A binder to this site on an SCO family protein from Pseudomonadota has to satisfy two kinds of chemistry at once. Helices present aromatic rings among lysine and glutamine side chains, while neighboring loops expose polar groups that need new hydrogen-bond partners if water is displaced. The binder here is a 124-residue nanobody. All structures and binding effects described are predicted by computation, and none has been measured.

Target sequence: MIRRAFLLLACLALSACHHTLSPQDVSVAGLVPDLAFNMTDVNTGKPVSAADFKGEVTLLFFGYTNCTDECPATMYNAARVLKQMGDAAAKVRVVFVTVDPDRDTPAVLAKYTSQFGPNFVGLRGTADQLYALARRYRVVFSVSKTPVYTVSHSAAVYVFNARGKPQFIIAGLDTNTPDIAGIAADIADVVKQ

Starting nanobody: AVQLQASGGGFVQPGGSLRLSCAASGFTDNIIGMGWFRQAPGKEREFVSYISVLGDYTYYEDSVKGRFTISRDNSKNTVYLQMNSLRAEDTATYYCAAKDPTGGGNFVDGPNYWGQGTQVTVSS

Here is the predicted structure of the unmutated complex.
Amino acid sequence: MIRRAFLLLACLALSACHHTLSPQDVSVAGLVPDLAFNMTDVNTGKPVSAADFKGEVTLLFFGYTNCTDECPATMYNAARVLKQMGDAAAKVRVVFVTVDPDRDTPAVLAKYTSQFGPNFVGLRGTADQLYALARRYRVVFSVSKTPVYTVSHSAAVYVFNARGKPQFIIAGLDTNTPDIAGIAADIADVVKQ
Amino acid sequence: AVQLQASGGGFVQPGGSLRLSCAASGFTDNIIGMGWFRQAPGKEREFVSYISVLGDYTYYEDSVKGRFTISRDNSKNTVYLQMNSLRAEDTATYYCAAKDPTGGGNFVDGPNYWGQGTQVTVSS
Repeated sequence: MIRRAFLLLACLALSACHHTLSPQDVSVAGLVPDLAFNMTDVNTGKPVSAADFKGEVTLLFFGYTNCTDECPATMYNAARVLKQMGDAAAKVRVVFVTVDPDRDTPAVLAKYTSQFGPNFVGLRGTADQLYALARRYRVVFSVSKTPVYTVSHSAAVYVFNARGKPQFIIAGLDTNTPDIAGIAADIADVVKQ
Repeated sequence: AVQLQASGGGFVQPGGSLRLSCAASGFTDNIIGMGWFRQAPGKEREFVSYISVLGDYTYYEDSVKGRFTISRDNSKNTVYLQMNSLRAEDTATYYCAAKDPTGGGNFVDGPNYWGQGTQVTVSS
């Protein structure tokens, strides 16, 4: 009896110890509100909310298609993470919210997101819808059209489980040294919840 | 730098088939997708087909849907365009192209890398 109890405790301890987040994944459970938004899916033309993404893990990212560095790097590295995940990636959606809807028309945004693969969806909205979503997640961005058209935005990727509960922020997908394997393992664990 | 080598062009009768291939070499680790454009004499270069680096997304210009199939082998470095039911209108120089994450935008409107063309001629 005692040796069987120790083996069970050891198995439980090993299970609890082997799941450490990547250094690039920052836990936000309890610190970030649940997934919520009202936007338009540019691929279908239909209004969508967080309810339409229940059942899938959501990676939420704010960007724009004219971004030359961090947005395409983030999207590409997200695609590499999905490749690393194999079949589990079928339950993951990468949600790209444009902060520059004046230039990112539905057709432009749909082409941009689709080039990265079938898991990628573009969301567009009115100024009120966009600012409500950005304010909810404390995402800072700005668009200045003079003297030169300039957009600034956060590169963070927010991860929500299939019930829309916040899990972590991915901080490293826009870098040259993303932890693809570690991030993929972290998202795969969210898929299993 | 990425280098793209297209091959497989030639002369074929209407209704015939050709298979184009494009081998990518150099610093290919950041390629997000590859595909084909074509340019007929006196016309602008036009999009033909695209395949994502994972091979899980393909896209075709409407006039080639159902006749052309883009694919890649287990290596991410080579893509193929199987062209069936060829028509006189398919006569063009075909260019392989690739997109990486730099510069923004999408493949259809602006790939980053271009190969030299390969001529496809369907009966004059």

Residues are numbered sequentially along each chain, without an antibody numbering scheme. Edits are always in the binder, and each variant is built from and compared with the incumbent, the best design so far.

## Variant 1: Y50R

Y50R is predicted to impair binding. Binder Y50, in CDR2, rests against target Q115 and hydrogen-bonds to its backbone. A flexible, charged arginine probably substitutes poorly for that ring, although the variant cannot be placed reliably enough to show new contacts.

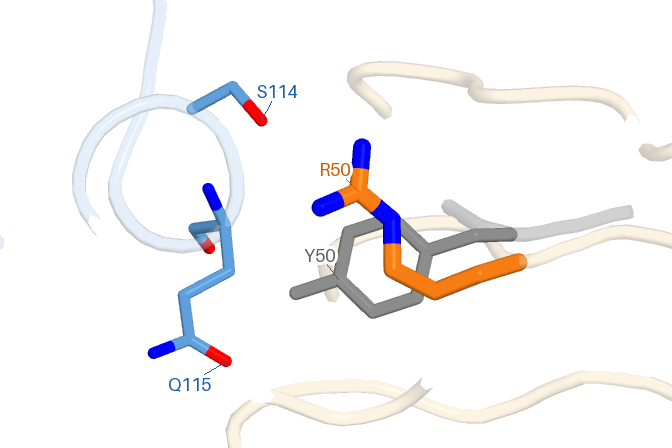
Y50R beside target S114 and Q115, with the old side chain gray, the new one orange and target residues blue. Only one of the repeated predictions is pictured each time, with dashes for its possible hydrogen bonds; some don't hold up in repeat predictions, and the text doesn't count them.

## Variant 2: Y57S and G104Q

Together, Y57S and G104Q are predicted to be deleterious. The first removes a CDR2 ring lying against target S114 and G117. The second enlarges a CDR3 glycine that grazes target T65, C67, T68 and P72. Either lost packing or crowding could be responsible.

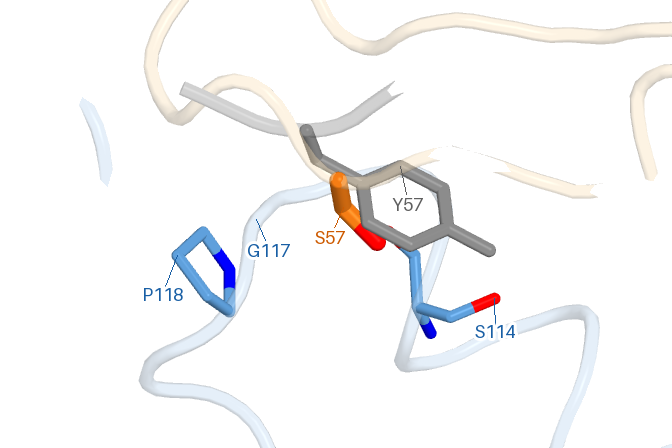
Y57S with target S114, G117 and P118.

## Variant 3: Y50T and G104D

With Y50T and G104D, the model finds binding far less likely. Threonine is probably too short to keep the tyrosine's hydrogen bond to target Q115, while aspartate brings charge toward the target's T65–T68 loop. Their effects cannot be separated.

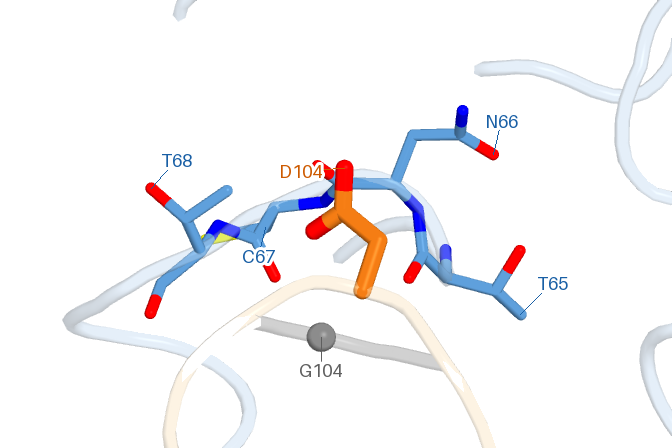
G104D, laid onto the earlier design's pose, with target T65, N66, C67 and T68.

## Variant 4: G105P and F107Y

G105P with F107Y is predicted to impair binding severely. In CDR3, the backbone of G105 hydrogen-bonds to target T65 and Q115, and that of F107 also bonds to Q115. Proline lacks an amide hydrogen and restricts the chain, so it may disrupt this network, though the added tyrosine hydroxyl could contribute.

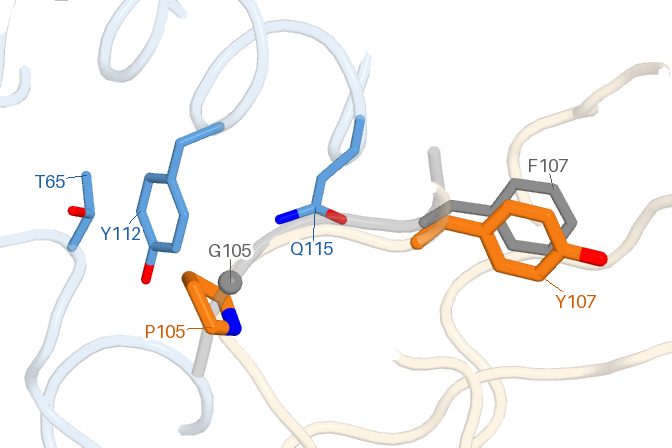
G105P and F107Y near target T65, Y112 and Q115.

## Variant 5: G104W

On its own, G104W is predicted to be strongly deleterious. Binder G104 only brushes the target, yet tryptophan leaves no dependable bound arrangement. Light contact need not mean spare room: glycine may allow a close approach or a backbone turn that larger residues resist.

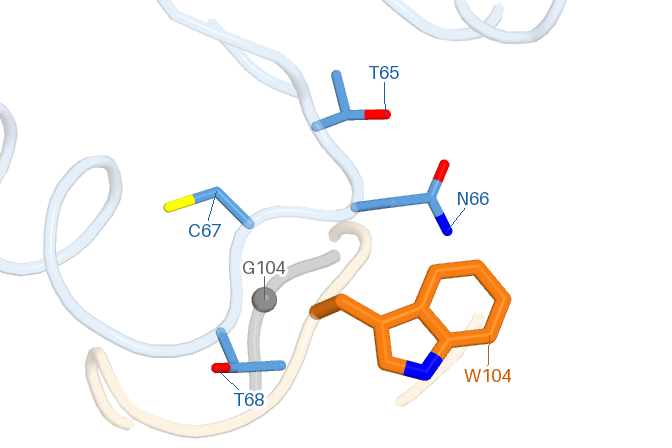
G104W beside target T65, N66, C67 and T68.

## Variant 6: G104I and D109Q

Combining G104I and D109Q makes the nanobody much less likely to bind, by the model. Isoleucine adds branched bulk beside the target loop, and neutral glutamine cannot keep the salt bridge from binder D109 to target K111. Both changes could carry a cost.

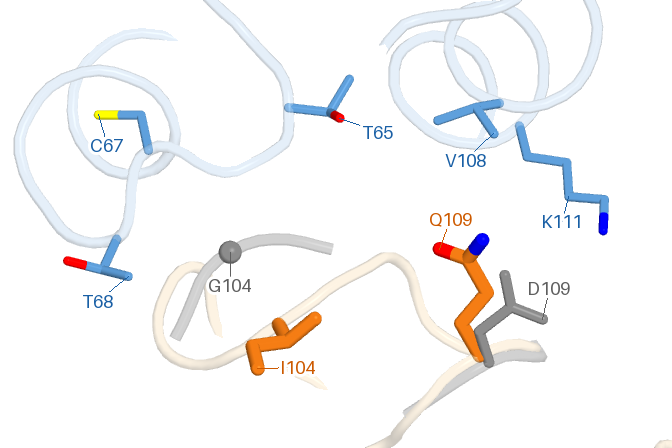
G104I and D109Q, laid onto the earlier design's pose, with target T65, C67, T68, V108 and K111.

## Variant 7: N106R

N106R is predicted to impair binding greatly. Binder N106, in CDR3, sits against target K111, so arginine would bring a longer, positive side chain close to a lysine. Repulsion and crowding are both plausible causes.

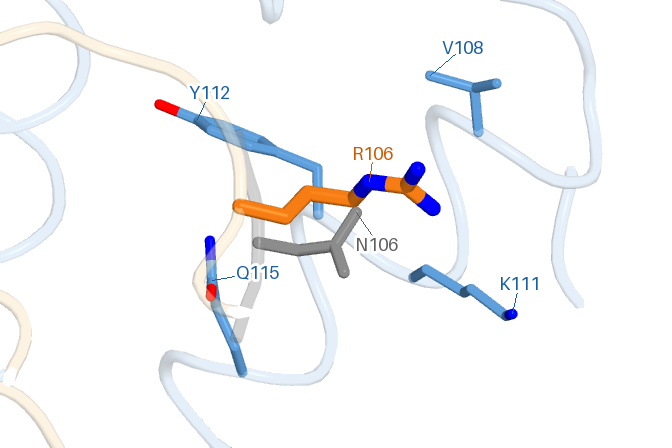
N106R among target V108, K111, Y112 and Q115.

## Variant 8: G103R

The prediction for G103R is deleterious. Binder G103 shares a backbone-to-backbone hydrogen bond with target T68. Arginine retains the necessary atoms, but its side chain may disturb the loop shape that aligns them.

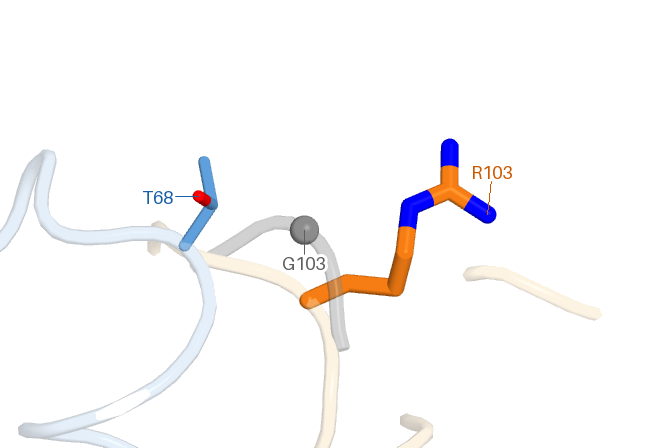
G103R next to target T68.

## Variant 9: G105S

G105S leaves the design far less likely to bind, according to the model. Serine is small and, unlike proline, keeps its amide hydrogen. The result suggests that the backbone bonds to target T65 and Q115 depend on glycine's minimal size or conformational freedom.

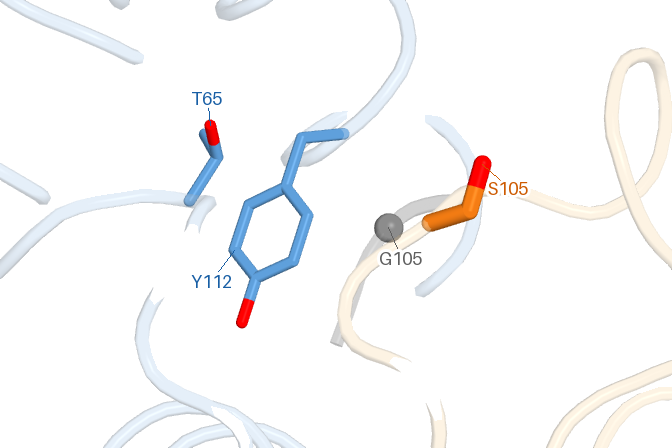
G105S with target T65 and Y112.

## Variant 10: N30Y and G104Q

N30Y plus G104Q is predicted to be highly deleterious, so the starting design remains the incumbent. Binder N30, in CDR1, touches target Y76, where a larger ring may fit poorly. Glutamine again replaces the glycine beside the target loop, so the loss cannot be assigned to the tyrosine.

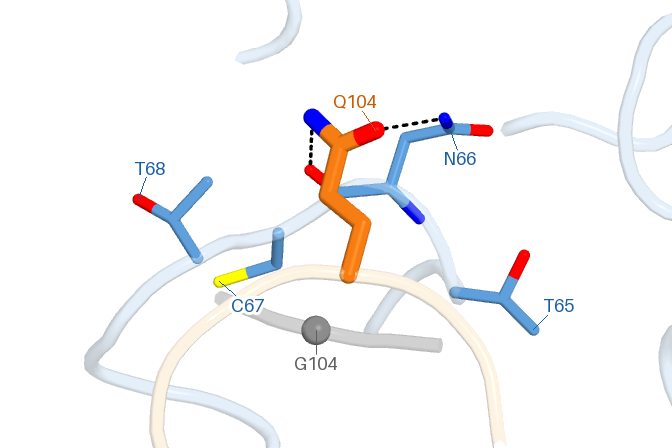
G104Q near target T65, N66, C67 and T68.

## Variant 11: N30D and P101Y

N30D and P101Y together are predicted to improve binding, and both pass into the new incumbent. In CDR3, Y101 keeps the proline's contacts with target P72 and Y76 and adds A73. Binder D30 gives up the packing against target Y76 and has no consistent partner.

Elsewhere, binder Y57 replaces D56 in contacting target P118, binder V108 meets target K111, and binder L54 stops packing against target K83. Broader coverage of the helix by the aromatic ring is a reasonable explanation, but neither edit is tested alone.

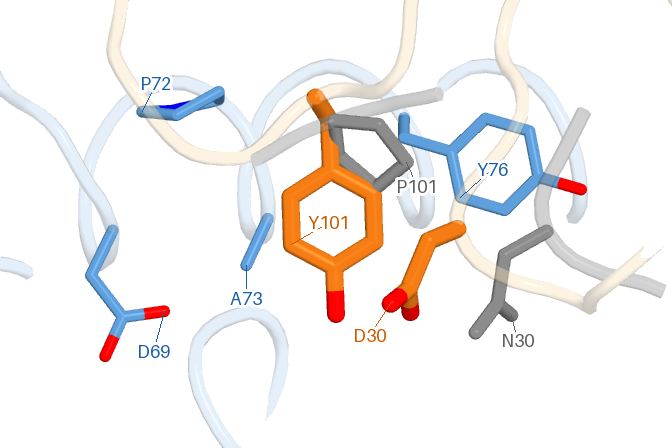
P101Y and N30D with target D69, P72, A73 and Y76.

## Variant 12: Y101L and G104N

Relative to the new incumbent, Y101L with G104N is predicted to impair binding sharply. Leucine lacks the flat face that tyrosine offers target P72, A73 and Y76. However, every variant replacing binder G104 has fared worse, so this does not establish a need for the ring.

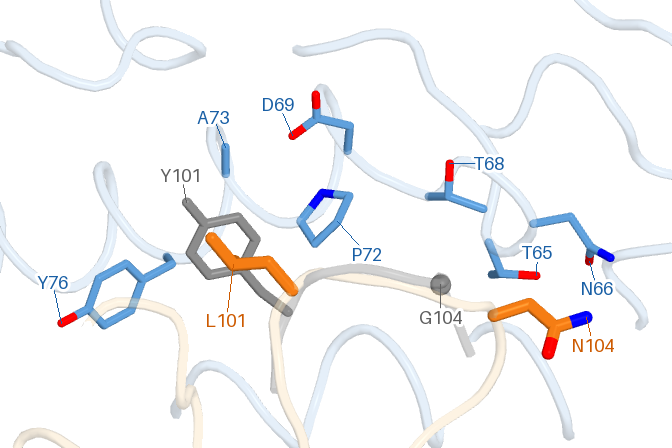
Y101L and G104N with target T65, N66, T68, D69, P72, A73 and Y76.

## Variant 13: Y101I and F107D

The model rates the pair Y101I and F107D as far less likely to bind. Isoleucine removes the same ring from the target helix. Binder F107 bonds to target Q115 through its backbone, but its side chain may support CDR3 in a way that a small, charged aspartate cannot.

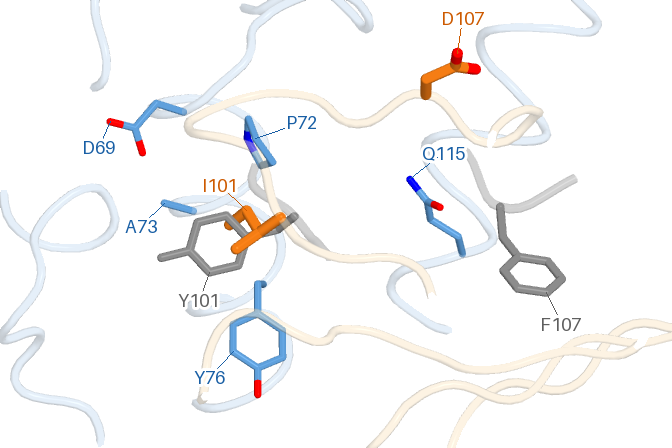
Y101I and F107D, laid onto the earlier design's pose, with target D69, P72, A73, Y76 and Q115.

## Variant 14: D29K and G103P

D29K with G103P is predicted to be strongly deleterious. In the incumbent, CDR1 residue D29 only skims target Y76, so contacts say little about the charge reversal. Proline may break the backbone bond between binder G103 and target T68, consistent with the earlier sensitivity to arginine.

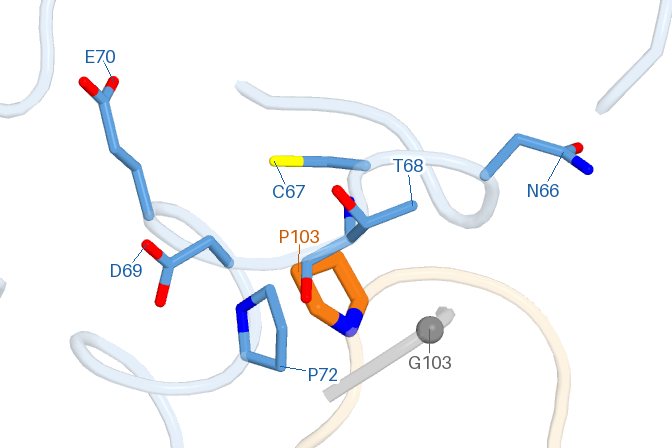
G103P, laid onto the earlier design's pose, with target N66, C67, T68, D69, E70 and P72.

## Variant 15: L54I and V108E

L54I and V108E are jointly predicted to be beneficial, and this variant becomes the incumbent. In CDR2, L54 lies against target A79 and R80, with a backbone hydrogen bond to target K83. Isoleucine, branched closer to the backbone, instead meets the target's Y76 and F116 rings. In CDR3, E108 turns simple packing against target K111 into a salt bridge.

Contacts around target Q115 also rearrange. Binder I32 and Y50 stop packing against it, and Y50 shifts its hydrogen bond from the backbone to the side chain. Binder S52 now touches Q115 and bonds to its backbone. Nonpolar fit, charge pairing and this rearrangement may each contribute.

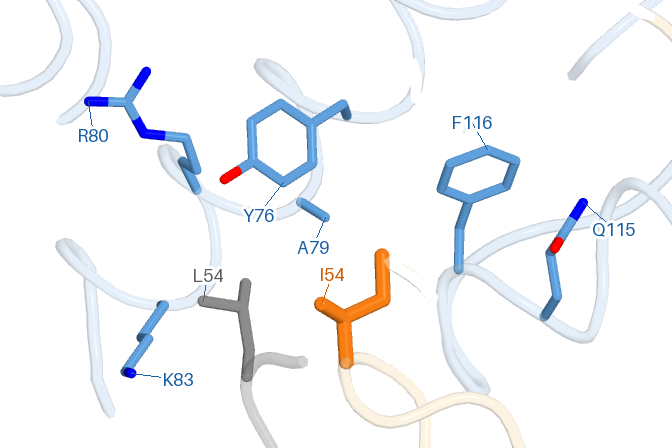
L54I among target Y76, A79, R80, K83, Q115 and F116.

## Variant 16: I32L

I32L is predicted to improve binding and is retained. This CDR1 residue contacts target Y76 and F116 both before and after the edit, while binder I54 gains target A79. Moving the branch point may let the nonpolar cluster settle more closely, though the unchanged partners leave the cause uncertain.

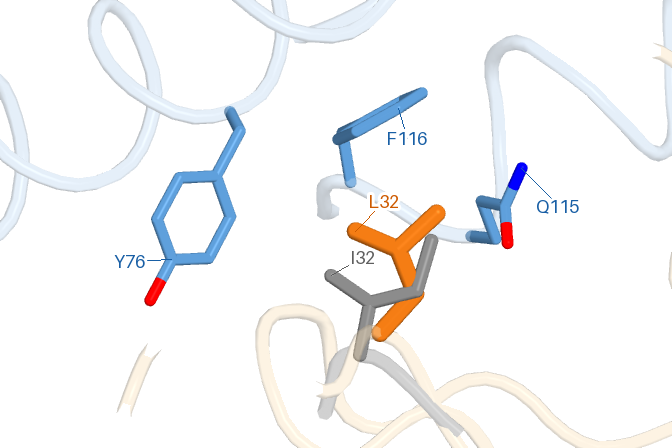
I32L beside target Y76, Q115 and F116.

## What the target wants

The best design overall is variant 16, carrying N30D, I32L, L54I, P101Y and V108E. By the model, it is far more likely to bind than the start, and its interface is confidently predicted.

Final nanobody: AVQLQASGGGFVQPGGSLRLSCAASGFTDDILGMGWFRQAPGKEREFVSYISVIGDYTYYEDSVKGRFTISRDNSKNTVYLQMNSLRAEDTATYYCAAKDYTGGGNFEDGPNYWGQGTQVTVSS

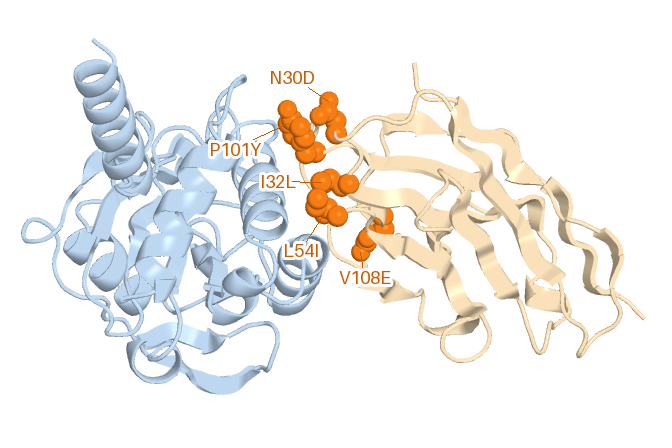
The final complex, with the target pale blue, the binder pale orange and side chains that differ from the start as orange spheres.

On the helices, the predictions favor nonpolar coverage: binder L32 and I54 against target Y76 and F116, and binder Y101 across target P72, A73 and Y76. In the final design, the backbones of binder D29 and D30 also hydrogen-bond to Y76.

Around target Q115, they favor hydrogen-bond partners, supplied by binder Y50, S52 and the G55 backbone, with the Y57 ring alongside. Target K111 is matched by the binder's acidic E108 and aromatic Y59, while the binder's compact, neutral N106 bonds to the backbones of target V108 and Y112.

Beside the target's T65–T68 loop, the predictions favor glycine at binder positions 103, 104 and 105, each of which suffers from a single substitution. They argue against adding side chains to this stretch, and against arginine at binder position 50 or 106.